Student: The target is a putative pyridoxamine 5'-phosphate oxidase-related protein from Actinomycetes.

Target sequence: MIDGEIGERLALAQTAWFTSVRPDRSPHTVPVWFVHDEAGLWVASSPSSRKIANVRLNDQVSLAVDGSGGEPLVALAGADILDDVPDHPRVVANFARKYGGFDITTESYSGPLVLLRLTITRWLLEGSAQ

Starting minibinder: SEEEKKLLRKQIKEAFKDIMEILSSLSEMYSDGVENHSEDDIKEHLEQLGWTIAAFNNFVKLLKKLN

Folding the sequences together gives this model.
Amino acid sequence: MIDGEIGERLALAQTAWFTSVRPDRSPHTVPVWFVHDEAGLWVASSPSSRKIANVRLNDQVSLAVDGSGGEPLVALAGADILDDVPDHPRVVANFARKYGGFDITTESYSGPLVLLRLTITRWLLEGSAQ
Amino acid sequence: SEEEKKLLRKQIKEAFKDIMEILSSLSEMYSDGVENHSEDDIKEHLEQLGWTIAAFNNFVKLLKKLN
Repeated sequence: MIDGEIGERLALAQTAWFTSVRPDRSPHTVPVWFVHDEAGLWVASSPSSRKIANVRLNDQVSLAVDGSGGEPLVALAGADILDDVPDHPRVVANFARKYGGFDITTESYSGPLVLLRLTITRWLLEGSAQ
Repeated sequence: SEEEKKLLRKQIKEAFKDIMEILSSLSEMYSDGVENHSEDDIKEHLEQLGWTIAAFNNFVKLLKKLN
């Protein structure tokens, strides 16, 4: 469950580093945008990206937020790929609000975007101590 | 409102920081030799960089409209 101080940090942080597993079992780590709600995290992606291809074969992923600031948030999650982005209007609105009008229903040159719904299974780090 | 302006200034600062971070990662790949890095990694970095640059511009436009 995401609320309180973690939710405030996730609302302000813009870029996270998303790791998925390649078919050869090596990691693939790239920058992504994300939003959150009480149930988890959401990532918008081009459907033809390596991270989507990886998730189709292995849904185990991680997301690292604010790692360079000394107060990292690191989550392990299961990822679901959702193809019909307009069916998630609250998520669409959250991306637009967070990223200066970014419209995930129209923002792709290679076709419509997809959503990765991340259900957090474990927090590895929840910020640094005092 | 002043609260909206304050938030937008934070968003601009964060977007700029992220542009620099993505560029730094790309710079290391190019310094190492682009042929030694996955084309997919480079492509996804470039895509995210483009989105972040567009967001920076839009945050600035929004801040200017509040003045």

Tutor: All the structures and binding outcomes here come from computed predictions, not measurements.

Student: The first trial is Glu44 to Arg, in the binder's second helix. The glutamate forms a salt bridge with the target's Lys51, hydrogen-bonds to His28 and the Arg50 backbone, and lies against Val30, Ser49 and Arg50. Does this weaken binding?

Tutor: Yes, predicted binding falls sharply, and the binder has no reliable placement. Putting a positive charge beside the target's Arg50 and Lys51 probably turns attraction into repulsion. The starting design remains the parent, the best so far, on which each trial builds.

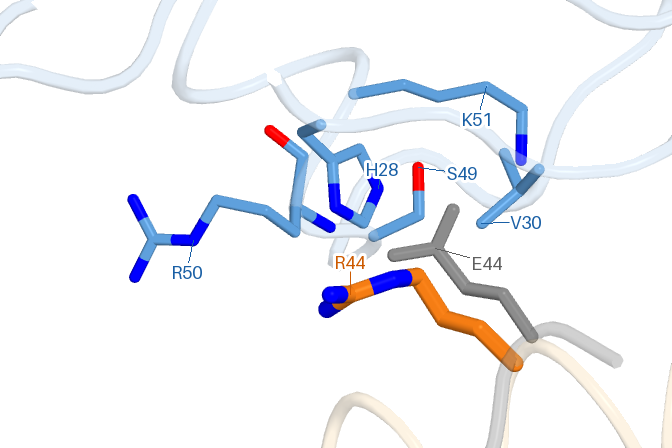
Glu44 to Arg laid onto the parent's pose near the target's His28, Arg50 and Lys51, with the old side chain gray, the new one orange and target residues blue. In every panel, a dashed line is a polar contact in that particular model; the text follows the consensus of the predictions, so the two can differ.

Student: Farther along that helix, Asn58 hydrogen-bonds to the backbone of the target's Gly100. What happens with Asn58 to Arg?

Tutor: Predicted binding increases. Arginine keeps that bond and also rests against Gly100 and Phe102. Its long, flexible side chain seems to cover more of this target loop while still donating a hydrogen bond. This becomes the parent.

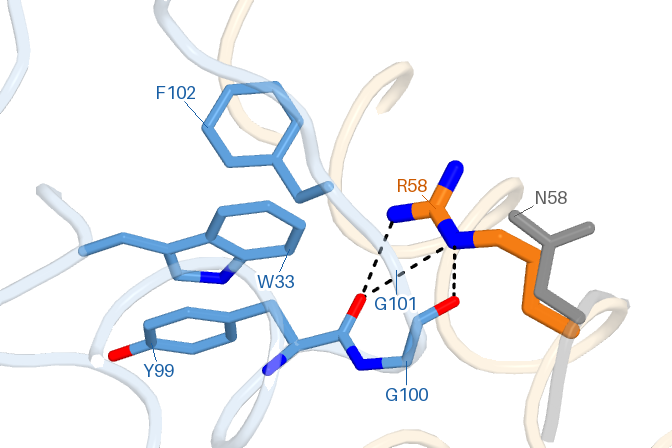
Asn58 to Arg beside the target's Gly100, Gly101 and Phe102.

Student: In the first helix, Asp18 touches the target's Thr15 and hydrogen-bonds to its side chain and backbone. Does Asp18 to Ser leave affinity intact?

Tutor: Yes, predicted affinity is about the same. Serine keeps a hydrogen bond to Thr15, while a few contacts come and go elsewhere. A small polar group appears sufficient. With no clear gain, the parent keeps Asp18.

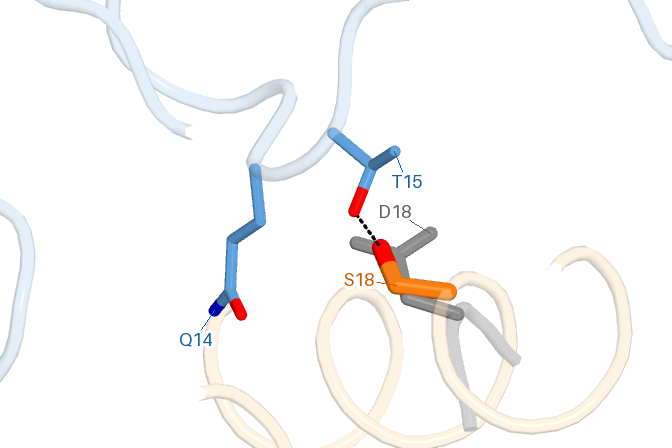
Asp18 to Ser near the target's Gln14 and Thr15.

Student: Asp40, in the second helix, lies against the target's Arg50 and forms a salt bridge with it. What is your best estimate for Asp40 to His?

Tutor: It weakens binding, by this estimate. Histidine still touches Arg50, but the salt bridge is gone. A mostly neutral ring is probably a poor replacement for the negative charge, so Asp40 stays.

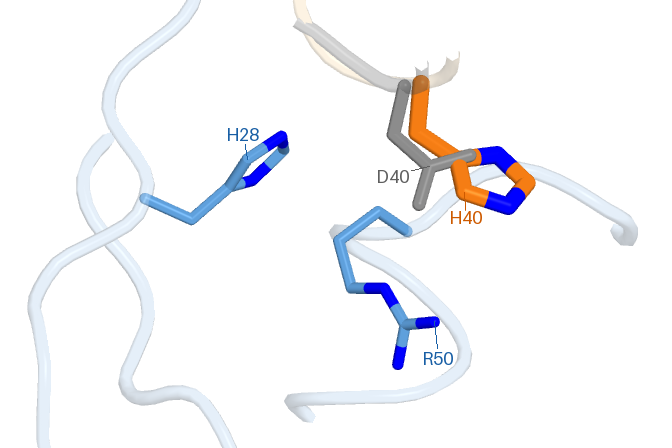
Asp40 to His near the target's His28 and Arg50.

Student: The parent's Arg58 contacts the target's Gly100 and Phe102 and bonds to the Gly100 backbone. Does Arg58 to Tyr weaken binding?

Tutor: Yes, by a large margin in the prediction. Tyrosine touches Gly100 but loses the hydrogen bond and the Phe102 contact. Its rigid ring may be unable to follow the loop as arginine does.

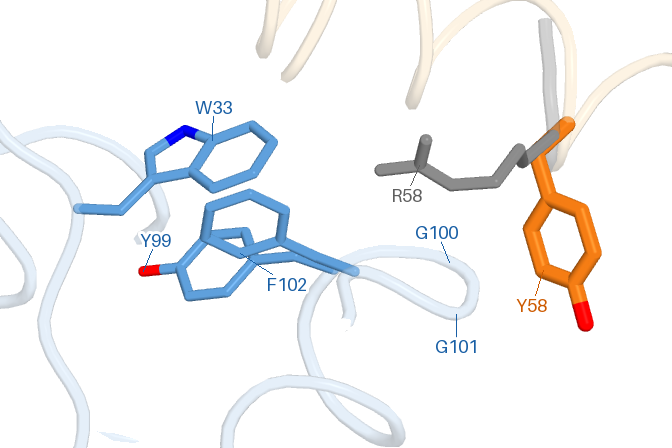
Arg58 to Tyr beside the target's Gly100 and Phe102.

Student: Asp32, in the first helix, has no lasting contact with the target. What happens if we introduce Asp32 to Glu?

Tutor: Predicted binding stays put. Glutamate makes no lasting contact either, and keeping the same charge away from the interface would be expected to matter little. The parent is unchanged.

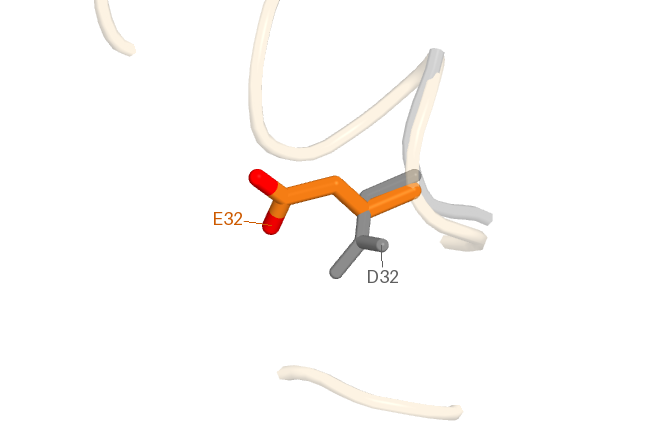
Asp32 to Glu, with no target residue close enough to draw.

Student: Gln11, also in the first helix, uses its backbone to hydrogen-bond to the target's Gln14. Does Gln11 to Val leave affinity intact?

Tutor: No, predicted affinity drops steeply. Valine only grazes Gln14, the binder's Glu14 and Ala15 lose their contacts with that residue, and its His45 loses the target's Trp17. Valine branches next to the backbone and is less favorable in helices, so it may disturb how this stretch sits.

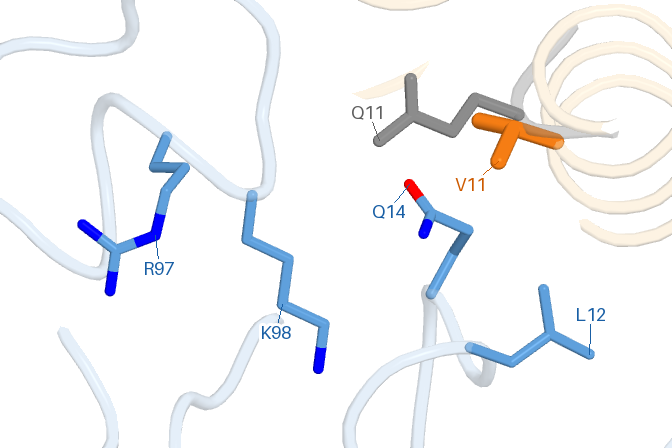
Gln11 to Val near the target's Leu12, Gln14, Arg97 and Lys98.

Student: Ile22, in the same helix, rests on the target's Pro31. Would you estimate that Ile22 to Tyr strengthens, weakens or preserves binding?

Tutor: It weakens it greatly, by this estimate. No dependable bound structure emerges, so the reason is uncertain, but tyrosine may be too large for the space beside Pro31.

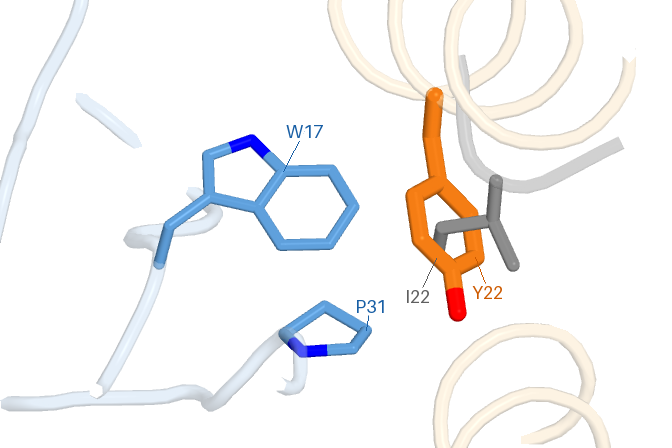
Ile22 to Tyr near the target's Trp17 and Pro31.

Student: Back to the binder's Arg58, with its hold on the target's Gly100 and Phe102. Does Arg58 to Gly weaken binding?

Tutor: Yes, it is predicted to, though less than tyrosine does. Glycine hardly reaches Gly100, and contacts gained between the binder's Glu21 and the target's Trp17 do not compensate. Removing the side chain gives up the hydrogen bond and packing, but perhaps costs less than fitting an awkward ring. Arg58 stays.

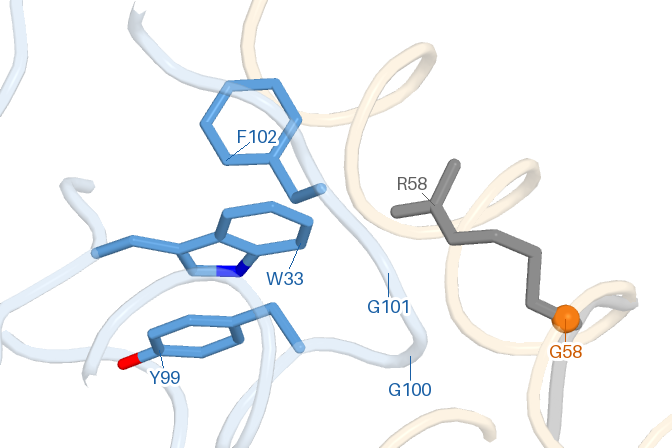
Arg58 to Gly beside the target's Gly100 and Phe102.

Student: Trp51, in the second helix, nestles against the target's Trp33, Phe102 and Leu113. What does Trp51 to Val do?

Tutor: Predicted binding decreases sharply, and the model cannot place the binder with confidence. Valine is hydrophobic too, but is probably far too small to span the patch that tryptophan covers.

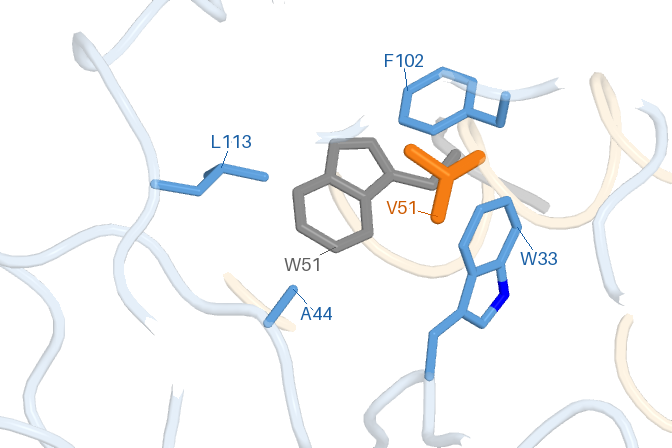
Trp51 to Val near the target's Trp33, Phe102 and Leu113.

Student: The parent still has Gln11, whose backbone bonds to the target's Gln14. Does Gln11 to Arg leave affinity intact?

Tutor: No, predicted affinity drops, though less than with valine. Arginine hydrogen-bonds to the backbone of the target's Ala11 and Leu12 instead, and the binder's Ala15 also loses its bond to Gln14. The new bonds may draw the helix into a poorer position, and the target's nearby Arg97 and Lys98 may disfavor the positive charge.

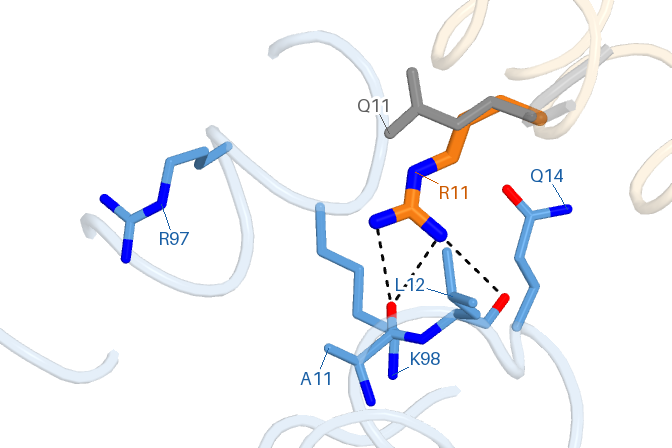
Gln11 to Arg near the target's Ala11, Leu12, Gln14, Arg97 and Lys98.

Student: And your estimate for Gln11 to Asp, starting from that same backbone bond to the target's Gln14?

Tutor: It preserves binding, by this estimate. Aspartate retains the bond, which both valine and arginine lose. That suggests the side chain mainly needs to let the backbone sit undisturbed. The parent keeps Gln11.

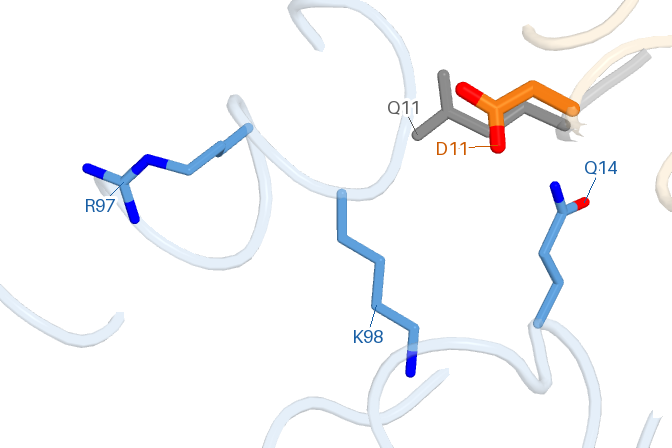
Gln11 to Asp near the target's Gln14, Arg97 and Lys98.

Student: Asp41, in the second helix, has a salt bridge with the target's Arg22 and a hydrogen bond to His28. Does Asp41 to Val weaken binding?

Tutor: No, it is predicted to strengthen it. Valine gives up both polar interactions and sits against the target's His28. Charged groups pay a price for shedding water, and aspartate's bonds may not repay it here, whereas valine packs without that cost. Val41 joins Arg58 in the new parent.

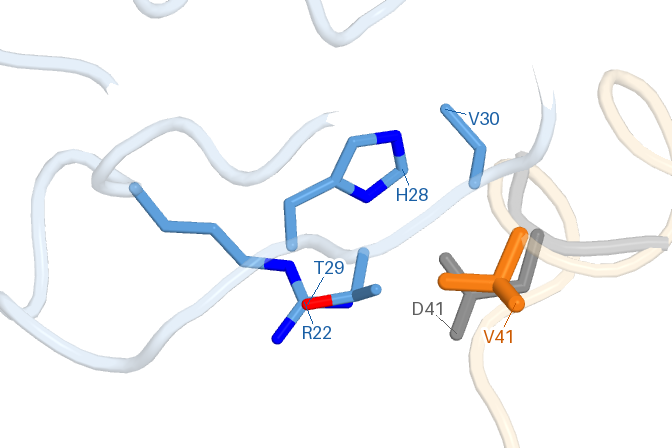
Asp41 to Val near the target's Arg22, His28 and Val30.

Student: Gln48, midway along that helix, lies across the target's Pro31, Val32 and Trp33. What happens with Gln48 to Ser?

Tutor: Predicted binding decreases. Serine touches Pro31 and hydrogen-bonds to its backbone, but misses Val32 and Trp33. Elsewhere contacts shift both ways: the binder's Arg58, for example, trades its Gly100 bond for a salt bridge with the target's Glu107. Serine may leave too much space unfilled, and it is not carried forward.

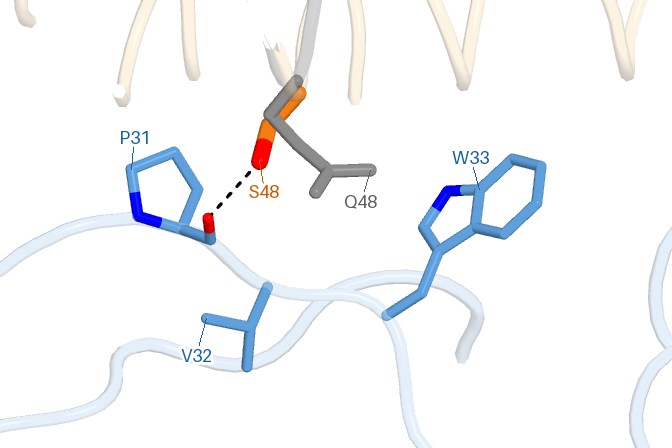
Gln48 to Ser beside the target's Pro31, Val32 and Trp33.

Student: Leu62, late in the second helix, makes no consistent target contact. Does Leu62 to Met leave affinity intact?

Tutor: Yes, predicted affinity is essentially unchanged. Methionine just brushes the target's Gly100, probably too lightly to matter, and Leu62 stays.

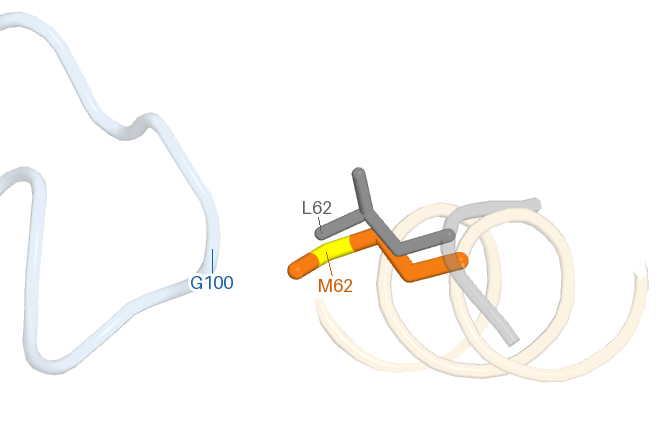
Leu62 to Met near the target's Gly100.

Student: In the first helix, the backbone of Ala15 hydrogen-bonds to the target's Gln14. How would you estimate the effect of Ala15 to Val?

Tutor: It weakens binding substantially, by this estimate. Valine makes only glancing contact with Gln14, and the binder's Gln11 and Glu14 lose their contacts with it. The helix seems to pass too close to the target here to accommodate a branched side chain.

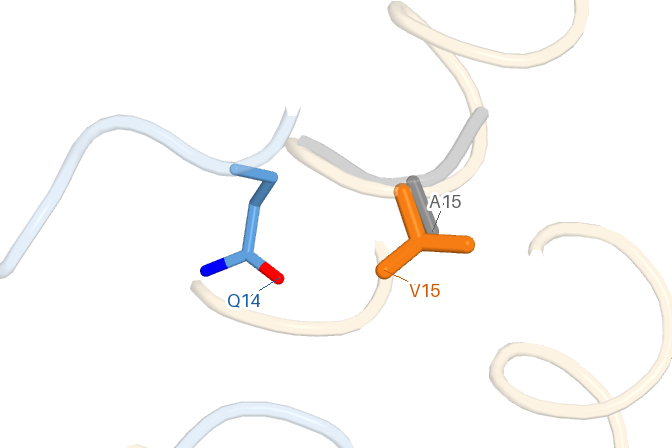
Ala15 to Val beside the target's Gln14.

Student: The parent's Gln48 still spans the target's Pro31, Val32 and Trp33. Does Gln48 to Thr weaken binding?

Tutor: No, the prediction is stronger binding. Like serine, threonine bonds to the Pro31 backbone and touches that residue, but it also keeps contact with Val32. Its extra methyl group plausibly fills space that serine leaves empty. The first helix adjusts too: Lys10 and Glu14 meet the target's Leu12, and Ala15 packs against Gln14. The backbone bonds to Gln14 disappear, so they are evidently not essential in themselves. This becomes the parent.

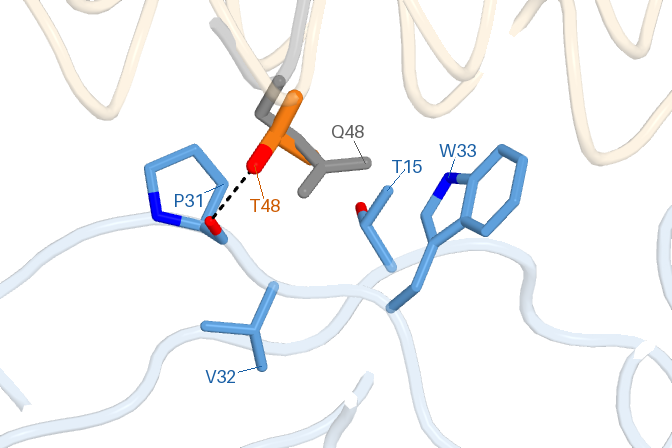
Gln48 to Thr near the target's Pro31, Val32 and Trp33.

Student: Phe59, in the second helix, leans on the target's Gln14, Tyr99 and Gly100. What happens with Phe59 to Ala?

Tutor: Predicted binding decreases. Alanine keeps no stable contact with the target, presumably because it is too short to reach the surface that the ring covers. Phe59 stays.

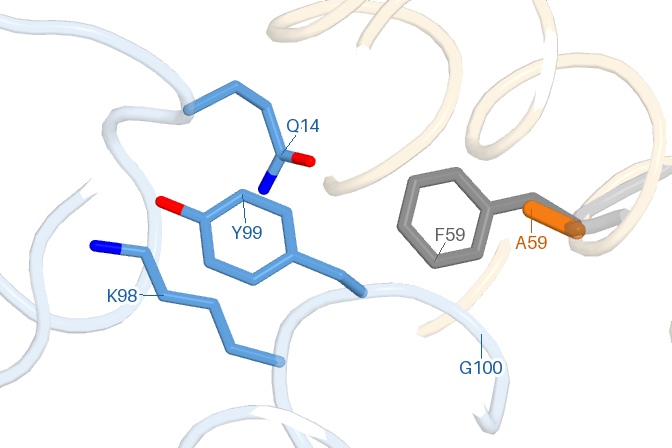
Phe59 to Ala near the target's Gln14, Tyr99 and Gly100.

Student: Which design is best overall?

Tutor: The one carrying Asn58 to Arg, Asp41 to Val and Gln48 to Thr. It is predicted to bind far better than the starting design, with a confidently modelled interface.

Its sequence is: SEEEKKLLRKQIKEAFKDIMEILSSLSEMYSDGVENHSEDVIKEHLETLGWTIAAFNRFVKLLKKLN

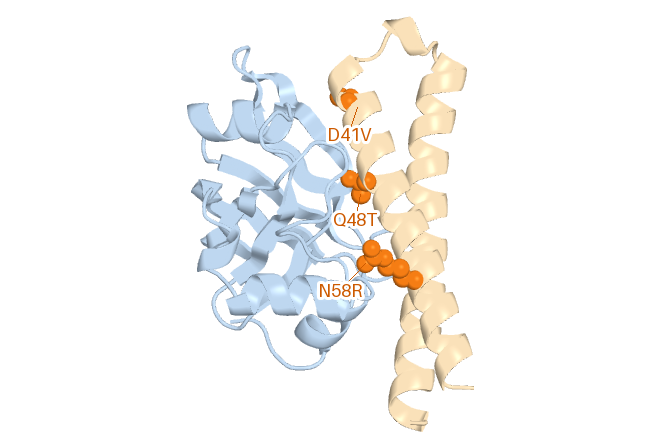
The whole final complex, with the target pale blue, the binder pale orange and the side chains that differ from the start as orange spheres.

Student: So what does this target want from a binder?

Tutor: The predictions favor a second helix with acidic side chains at binder positions 40 and 44, facing the target's Arg50 and Lys51. Between them, a small hydrophobic residue at 41 suits the target's His28 better than aspartate does. At 48 they favor threonine, which combines a hydrogen bond to the target's Pro31 backbone with packing on Val32.

Farther along, they favor large aromatics: the binder's Trp51 against Trp33 and Leu113, and its Phe59 against Gln14, Tyr99 and Gly100. Position 58 does best with a long, flexible hydrogen-bond donor. In the final model, Arg58 rests on the target's Gly100, bonds to the Gly101 backbone and pairs with Glu107.

The first helix appears to need a close fit, with glutamine or aspartate at 11, a small residue at 15, a hydrogen-bonding partner for the target's Thr15 at 18, and a moderate-sized hydrophobic residue at 22. Binder positions 32 and 62 tolerate conservative substitutions.

The predictions argue against arginine at 11 or 44, valine at 11 or 15, tyrosine at 22 or 58, losing the negative charge at 40, and cutting back to valine at 51, serine at 48, glycine at 58 or alanine at 59.